# Designing a minibinder against SecB

The target is the preprotein translocase subunit SecB from Flavobacteriaceae.

Target sequence: MSKKFDPTKLKIIEFKIVKGEIEAPYEFDSTVIDNYETNMSFNSSFNIEKSIVKANMGFSIETASSSNQKEATAKFDFVYLFKVDNLEEIIGEENDDDMIYIKNLLTAIAAISFSTSRGVLLTRLQGTSMKDYILSVIDPGNLLDEWAESIELSE

Starting minibinder: MEYSIKLKPINKEEDYYEYELIVTGKDGGKPRRYIVINVSSPSEEKALKLINALFKIFKELIEEKEQ

This is the structural model for those sequences.
Amino acid sequence: MSKKFDPTKLKIIEFKIVKGEIEAPYEFDSTVIDNYETNMSFNSSFNIEKSIVKANMGFSIETASSSNQKEATAKFDFVYLFKVDNLEEIIGEENDDDMIYIKNLLTAIAAISFSTSRGVLLTRLQGTSMKDYILSVIDPGNLLDEWAESIELSE
Amino acid sequence: MEYSIKLKPINKEEDYYEYELIVTGKDGGKPRRYIVINVSSPSEEKALKLINALFKIFKELIEEKEQ
Repeated sequence: MSKKFDPTKLKIIEFKIVKGEIEAPYEFDSTVIDNYETNMSFNSSFNIEKSIVKANMGFSIETASSSNQKEATAKFDFVYLFKVDNLEEIIGEENDDDMIYIKNLLTAIAAISFSTSRGVLLTRLQGTSMKDYILSVIDPGNLLDEWAESIELSE
Repeated sequence: MEYSIKLKPINKEEDYYEYELIVTGKDGGKPRRYIVINVSSPSEEKALKLINALFKIFKELIEEKEQ
């Protein structure tokens, strides 16, 4: 069956945090957080001739508390540059497998970007009112679910 | 979650073709999920081939979720 990822053909060549914001009232009480609402965006740009795929992961996170307190918010934008050694070859093949290769490439890019973003968020939210936030674990085969599903943190 | 998908040309100039694919997921009419993919190439054939493949991939994924 088709492969989901070929690490010899795909490399991360650059990563940047291009936006990192957190806002919370000084009196914010983290112990009454019921859940976190996460909105995600995925922007990708394919430059075929350079064999470059840029992935921008956007996160907007807001607490939902059992009290009437003003909620805490966080906004992050991460940019990944991937080099895909065989990008033109993948595109140039017009057969039933074209979509499978392209889908596997996009899935790998999404999975790597999402998993790396989880680690960055864990680090960047330490020492803040949102320190207990953990970006969900997802199935990399579910592209739409990977980018959009928010999961309620521990109860 | 209700998904919509659209594809639009961004640039169709000689030696620079750019297309954009937008997938929007809404919950109760409110946008919750947003995926944007751009494809660029000096070759219109390559740019169209890739963006059309991506369109089909996301269209099939959306149809699976609406079942």

All structures here are computed, and so is every judgment that a substitution strengthens, weakens or preserves binding; nothing was measured.

## The central interface and its rim

The first variant combines Y3H, I37E, L50S and I57F. Binder Y3 rests on target L144, I37 on target S44, F46 and L106, L50 on target F46, I48, I91 and I102, and I57 on target M99, I102 and K103. Predicted recognition is far poorer than in the reference, the best design so far, which is still the starting sequence. No reliable docking emerges. Putting a carboxylate and a small hydroxyl against hydrophobic surface is probably costly, though the four substitutions cannot be separated.

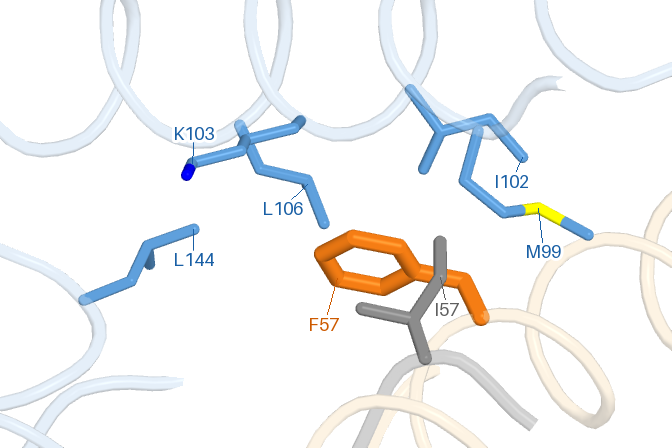
I57F near target M99, I102 and K103, with the old side chain gray, the new one orange and the target's residues blue. In every panel, a dashed line is a polar contact in that particular model; only those that persist from model to model count as bonds in the text.

S41A alters a binder serine that lies against target I48 and hydrogen-bonds to target E49. Under this substitution, modelled binding is essentially unaffected, and the reference stays. Alanine keeps the I48 contact but loses the hydrogen bond, which apparently contributes little.

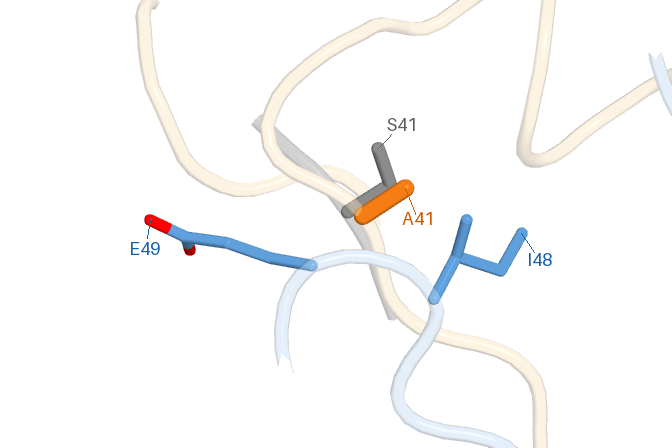
S41A beside target I48 and E49.

## Around the target's C-terminal helix

R32Y replaces a binder loop arginine that forms a salt bridge with target E37. It yields a tighter predicted binder and becomes the reference. The tyrosine lies against target S150 and I151, and binder P31 now reaches target L153. Covering this partly nonpolar surface may be worth more than an exposed ion pair.

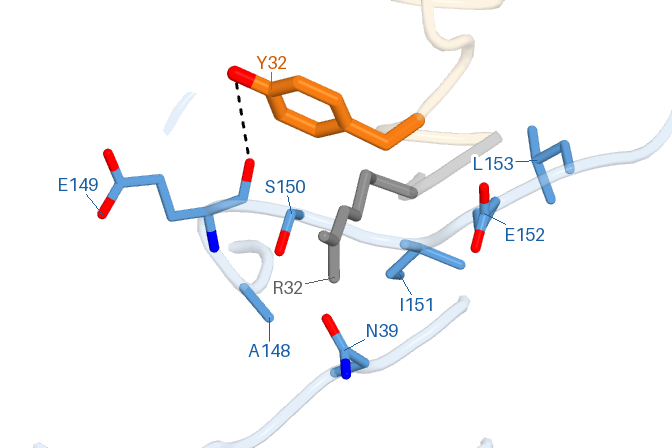
R32Y with target S150, I151 and L153.

Next door, R33K shortens a binder arginine that leans on target W147 and hydrogen-bonds to its backbone. Should this substitution be made, recognition is expected to deteriorate, so it is not kept. Lysine contacts target E149 instead, binder P31 leaves target L153, and binder F58 trades target L143 for W147. In this setting, lysine seems unable to replace the guanidinium's hold on W147.

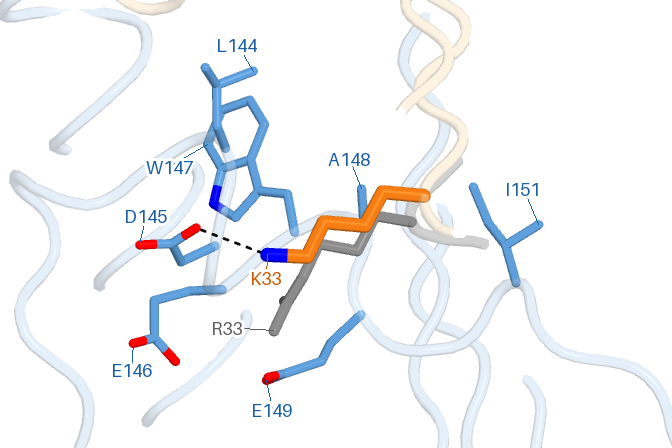
R33K near target W147 and E149.

R33K returns with P42E and L61M, where binder P42 touches target E49 and L61 sits on target L143 and L144. For this variant we'd expect stronger binding than the reference's, and all three are carried forward. Binder K33 contacts target A148, M61 keeps both leucines, and E42 makes a backbone hydrogen bond to target E49 despite their like charges. Since R33K alone was unfavorable, the gain presumably involves one or both of its companions.

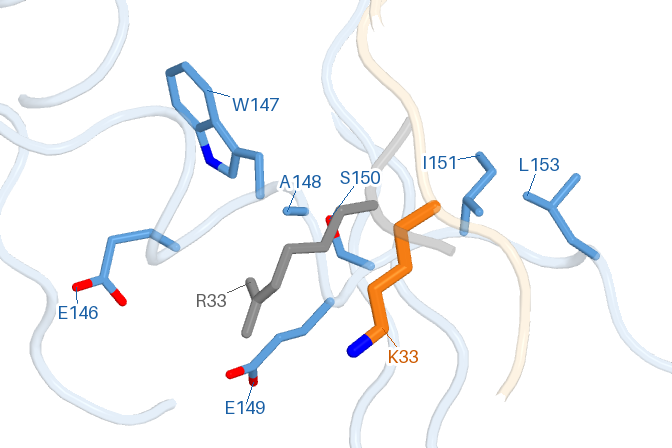
R33K near target W147 and A148.

## The paired strands and the neighboring helix

N38D falls in the binder's third strand, where the asparagine pairs through its backbone with target S44 and F46 and lies against target S45. In this variant, computed recognition is poorer, and the reference stands. Aspartate retains those contacts, while binder K49 loses a hydrogen bond to the backbone of target G92. Extra negative charge may sit poorly against this acidic target, but the local contacts don't explain the result.

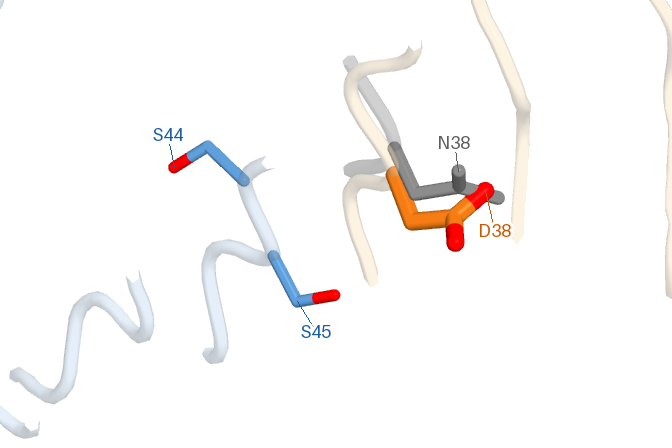
N38D opposite target S44 and S45.

N38D now comes with G25M and V36Y. Binder G25 has no steady contact, while V36 touches target N43 and makes backbone hydrogen bonds with it and target S44. Under these substitutions, predicted binding is about unchanged, and none is kept. Binder D38 hydrogen-bonds to target S45, Y36 preserves the backbone bonds, M25 grazes target L144, and I35 gains target L144 and A148. These additions may offset the aspartate's cost.

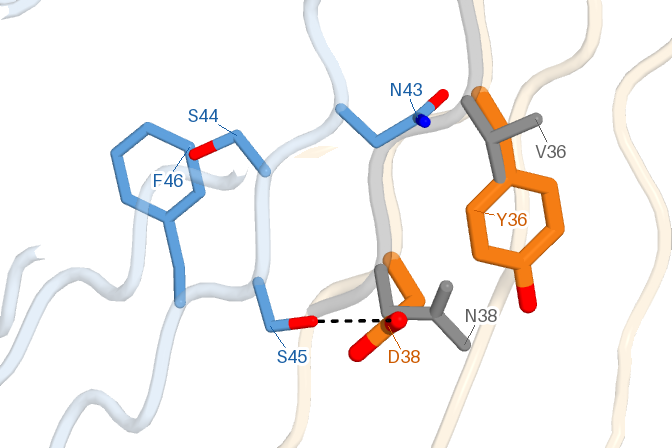
N38D and V36Y along target N43 to F46.

The next variant carries Y3F, K33R, L50K and K65L. Binder Y3 brushes target L144 and A148, K33 touches that same alanine, L50 fills the patch around target F46, and K65 lies on target L144 and pairs with target D145. Together they yield a far looser predicted binder, which is discarded. No dependable pose is found. Burying lysine at position 50 is the likeliest culprit, since both variants with a polar residue there fail to dock convincingly, though neither isolates it.

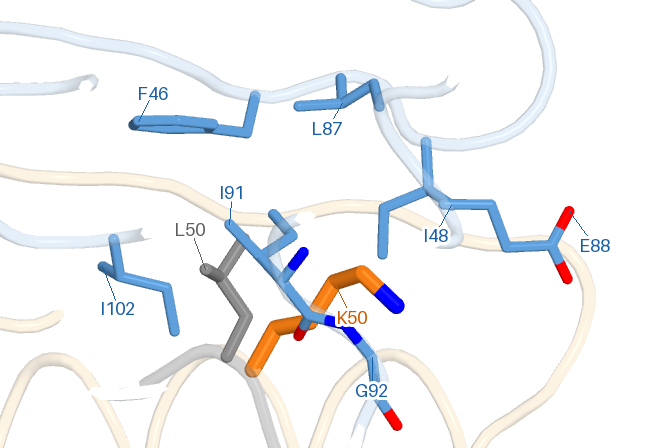
L50K among target F46, I48, I91 and I102.

Y32Q, V39L and E60D come together. By now binder Y32 only skims target I151; V39 sits on target F46 and I48, and E60 skims target M99. With these substitutions, recognition is predicted to deteriorate sharply, leaving the reference in place. Binder Q32 pairs with the backbone of target E149, but L39 hardly reaches target F46, D60 has no steady partner, and L54 loses target I102. Leucine may fit the central packing less well than the β-branched valine.

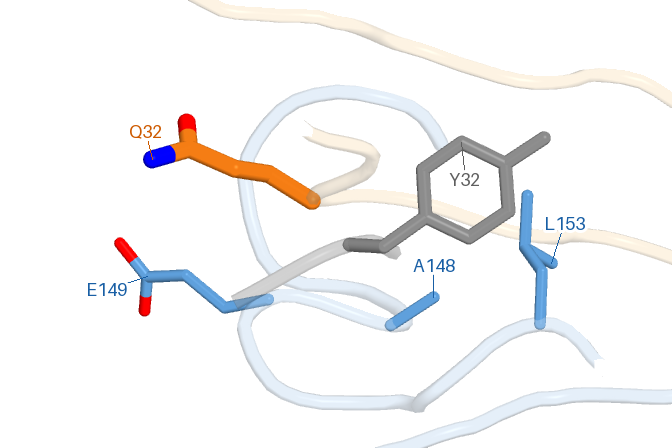
Y32Q near target A148, E149 and L153.

I37Q, E42H and A53N alter binder residues that respectively rest on target F46, bond to target E49 through the backbone, and lightly touch target M99 and I102. We'd expect much weaker binding than the reference's, and the set is dropped. Binder Q37 hydrogen-bonds to target S44 in place of the F46 contact, N53 presses on target M99 and I102, and V36 loses target N43. Binder H42 removes the like-charge pairing, but polar amides on hydrophobic surface probably cost more.

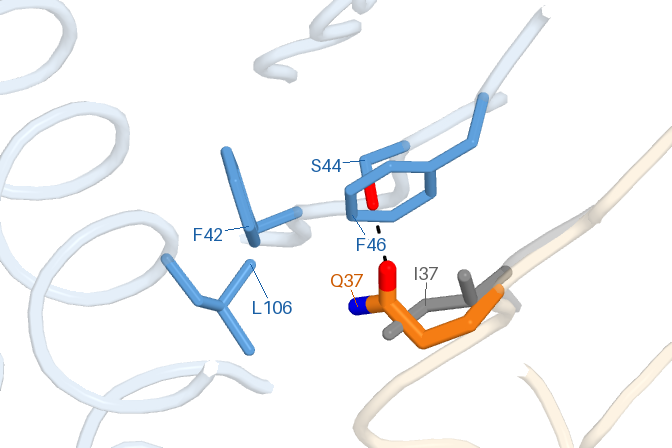
I37Q with target F42, S44, F46 and L106.

A47G, L54I, I57E and M61K all lie in the binder's helix. Its A47 grazes target I48, L54 meets target I102, I57 spans target M99, I102 and K103, and M61 covers target L143 and L144. In this variant, modelled recognition is far poorer, so the reference holds. Binder I54 shifts to target F46 and L106, E57 keeps only target K103, and K61 gives up target L143 while hydrogen-bonding to target G141 and N142. Polar contacts seem a poor exchange for nonpolar cover, and glycine may also destabilize the helix.

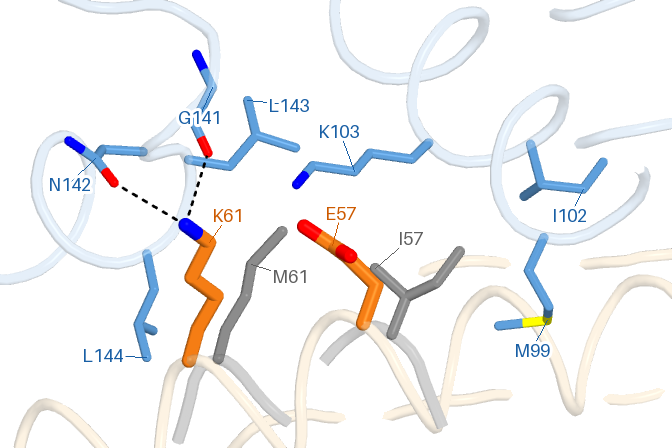
M61K and I57E with target M99, I102, K103, L143 and L144.

## The flanks of the strand pairing

K30R, Y32P, I35M and S40V are applied together. Binder K30 has no steady partner, Y32 skims target I151, I35 lightly touches target F42, N43, L143 and L144, and S40 pairs with target F46 and I48, also hydrogen-bonding to the F46 backbone. Under these substitutions, predicted binding is better, giving a new reference. Binder M35 settles on target F42 and W147, R30 bonds to the backbone of target E152, and K33 to target N39. Binder P32 makes no steady contact, while V40 loses the extra bond but keeps the pairing. Methionine's reach and valine's strand preference are plausible contributors, neither tested alone.

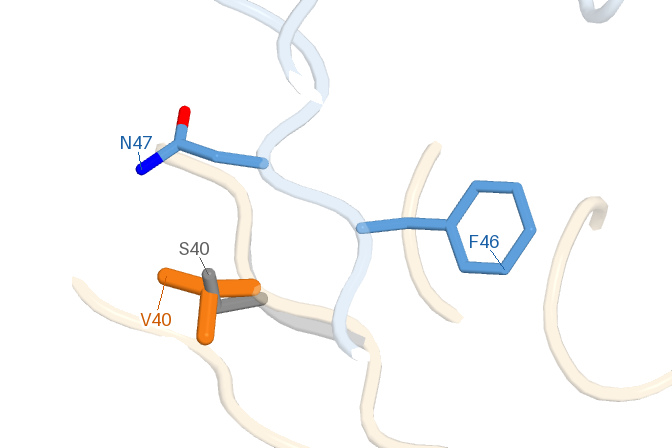
S40V beside target F46 and N47.

The following variant has Y3F, N38D and E45R. Binder Y3 now lies on target L144, W147 and A148, N38 hydrogen-bonds to target S45, and E45 has no steady contact. The trio yields a far looser predicted binder and is set aside. The pose shifts: binder F3 only brushes target L153 and S154, D38 lacks the S45 bond, and R45 meets target E94. Losing the tyrosine's seat on the target's C-terminal helix may be the main cost.

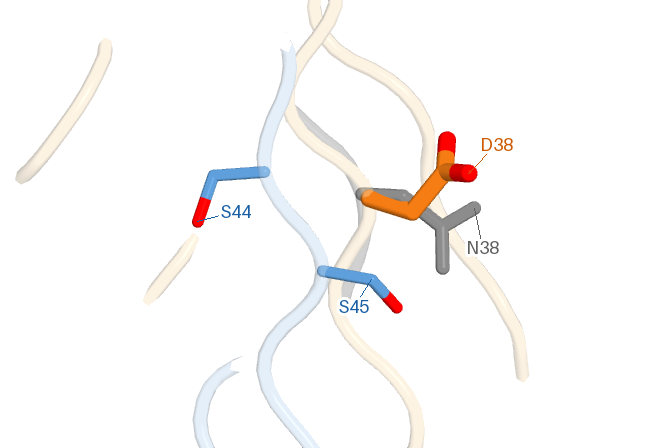
N38D against target S44 and S45.

N38D and E45R are then combined with G25M and K65I. Binder G25 just reaches target W147, and K65 lies on target L144 and forms a salt bridge with target D145. Should these four be made, recognition is expected to improve, and they enter the reference. Binder M25 covers target W147 and I151, I65 contacts target L144 and D145 without the salt bridge, R45 meets target E94, and D38 keeps the S45 bond. Both variants that tolerate D38 also carry M25, hinting that added hydrophobic cover compensates, though retaining Y3 or adding I65 could also matter here.

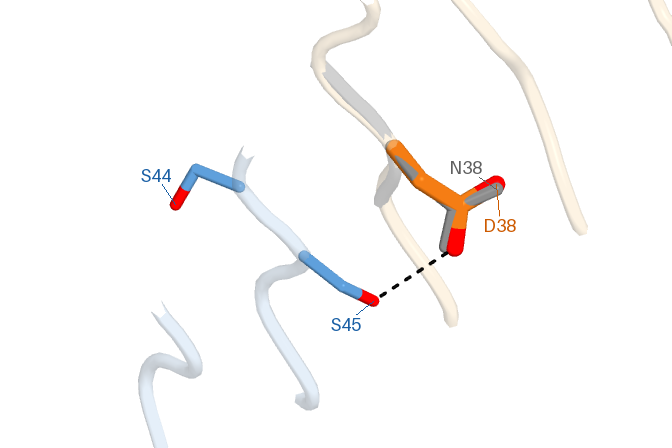
N38D next to target S44 and S45.

V36M changes a binder residue whose backbone bonds to target N43 and S44. We'd expect binding on par with the reference's, so valine stays. Methionine keeps both bonds, and binder V39 regains target F46. This position appears to work mainly through its backbone.

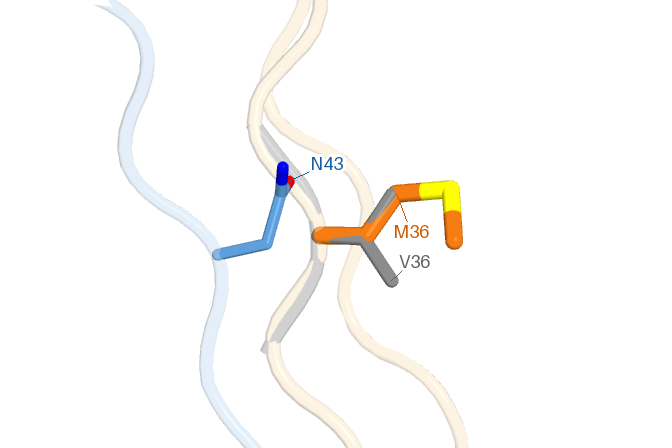
V36M beside target N43.

## The charged periphery

In R30Y, R45L and K46R, binder R30 currently has no steady contact, R45 touches target E94, and K46 lies on target I48 and pairs with target E88. Computed recognition is far poorer than in the reference, which is retained. Binder R46 adds target I91 and a salt bridge to target E49, but Y30 and L45 find no steady partner. The pose shifts, and binder K33 loses target N39, M40 and W147. Removing two positive charges may hurt against so acidic a target.

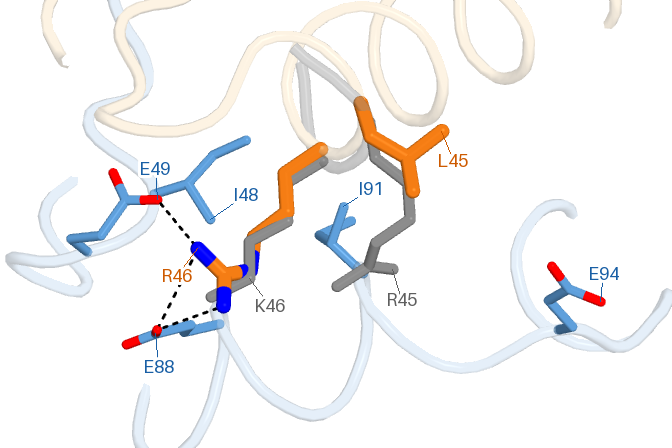
K46R and R45L with target I48, E49, E88, I91 and E94.

K33I, V36H, E42K and I62Y are made together. Binder K33 hydrogen-bonds to target N39, M40 and S150 while lying on target W147 and I151; V36 bonds to target N43 and S44, E42 to target E49, and I62 touches target L144. Under these substitutions, predicted binding is far worse, and the reference is unchanged. The pose moves, binder I33 and Y62 lack steady contacts, H36 loses target N43, and I65 leaves its helix partners. Binder K42 relieves the like-charge pairing, but losing lysine 33's network probably outweighs that.

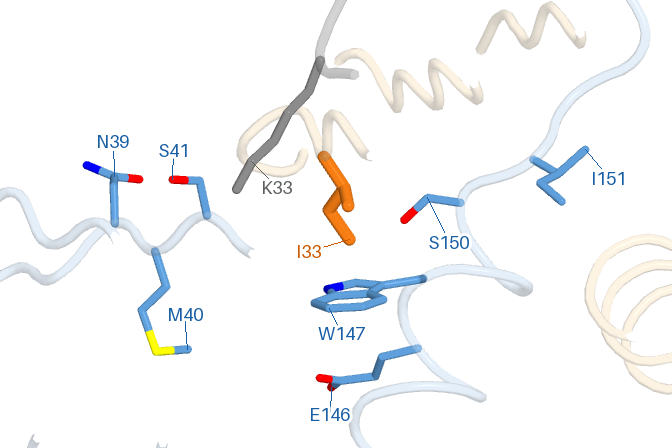
K33I with target N39, M40, W147, S150 and I151.

## What SecB asks of a binder

The best design is the variant that introduced G25M, N38D, E45R and K65I on top of the earlier accepted substitutions. It is predicted to bind far better than the start, with a confidently modelled interface.

Final sequence: MEYSIKLKPINKEEDYYEYELIVTMKDGGRPPKYMVIDVVSESERKALKLINALFKIFKEMIEEIEQ

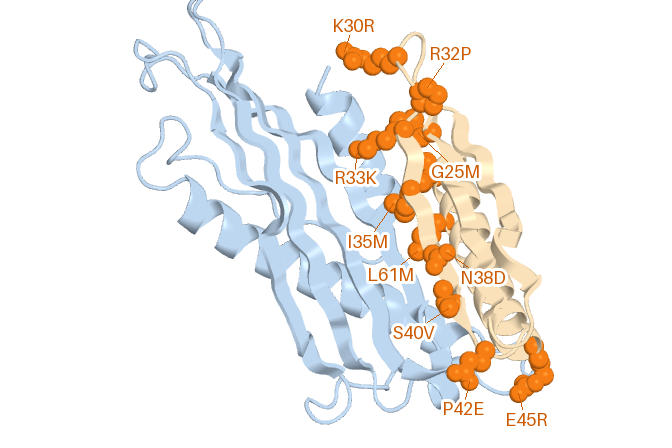
The final complex, with the target pale blue, the binder pale orange and side chains that differ from the start as orange spheres.

The predictions favor a binder strand, positions 36 to 40, paired with target N43 to I48. Its backbone does much of the work, and position 36 accepts methionine as readily as valine. Alongside it, they favor hydrophobic side chains at binder 37, 39, 50, 54 and 57, covering target F46, I48, I91, M99 and I102.

Around target L144, W147, A148 and I151, the favored binder has Y3, methionines at 25, 35 and 61, and isoleucines at 62 and 65, with a long basic residue at 33 for hydrogen bonds. Basic residues at binder 45 and 46 suit target E94 and E88. Most of these preferences come from combined substitutions, so individual credit is uncertain.

The predictions argue against polar or charged side chains in the hydrophobic center, even when they gain hydrogen bonds, against N38D on its own, and against combinations that pull the binder off the target's C-terminal helix.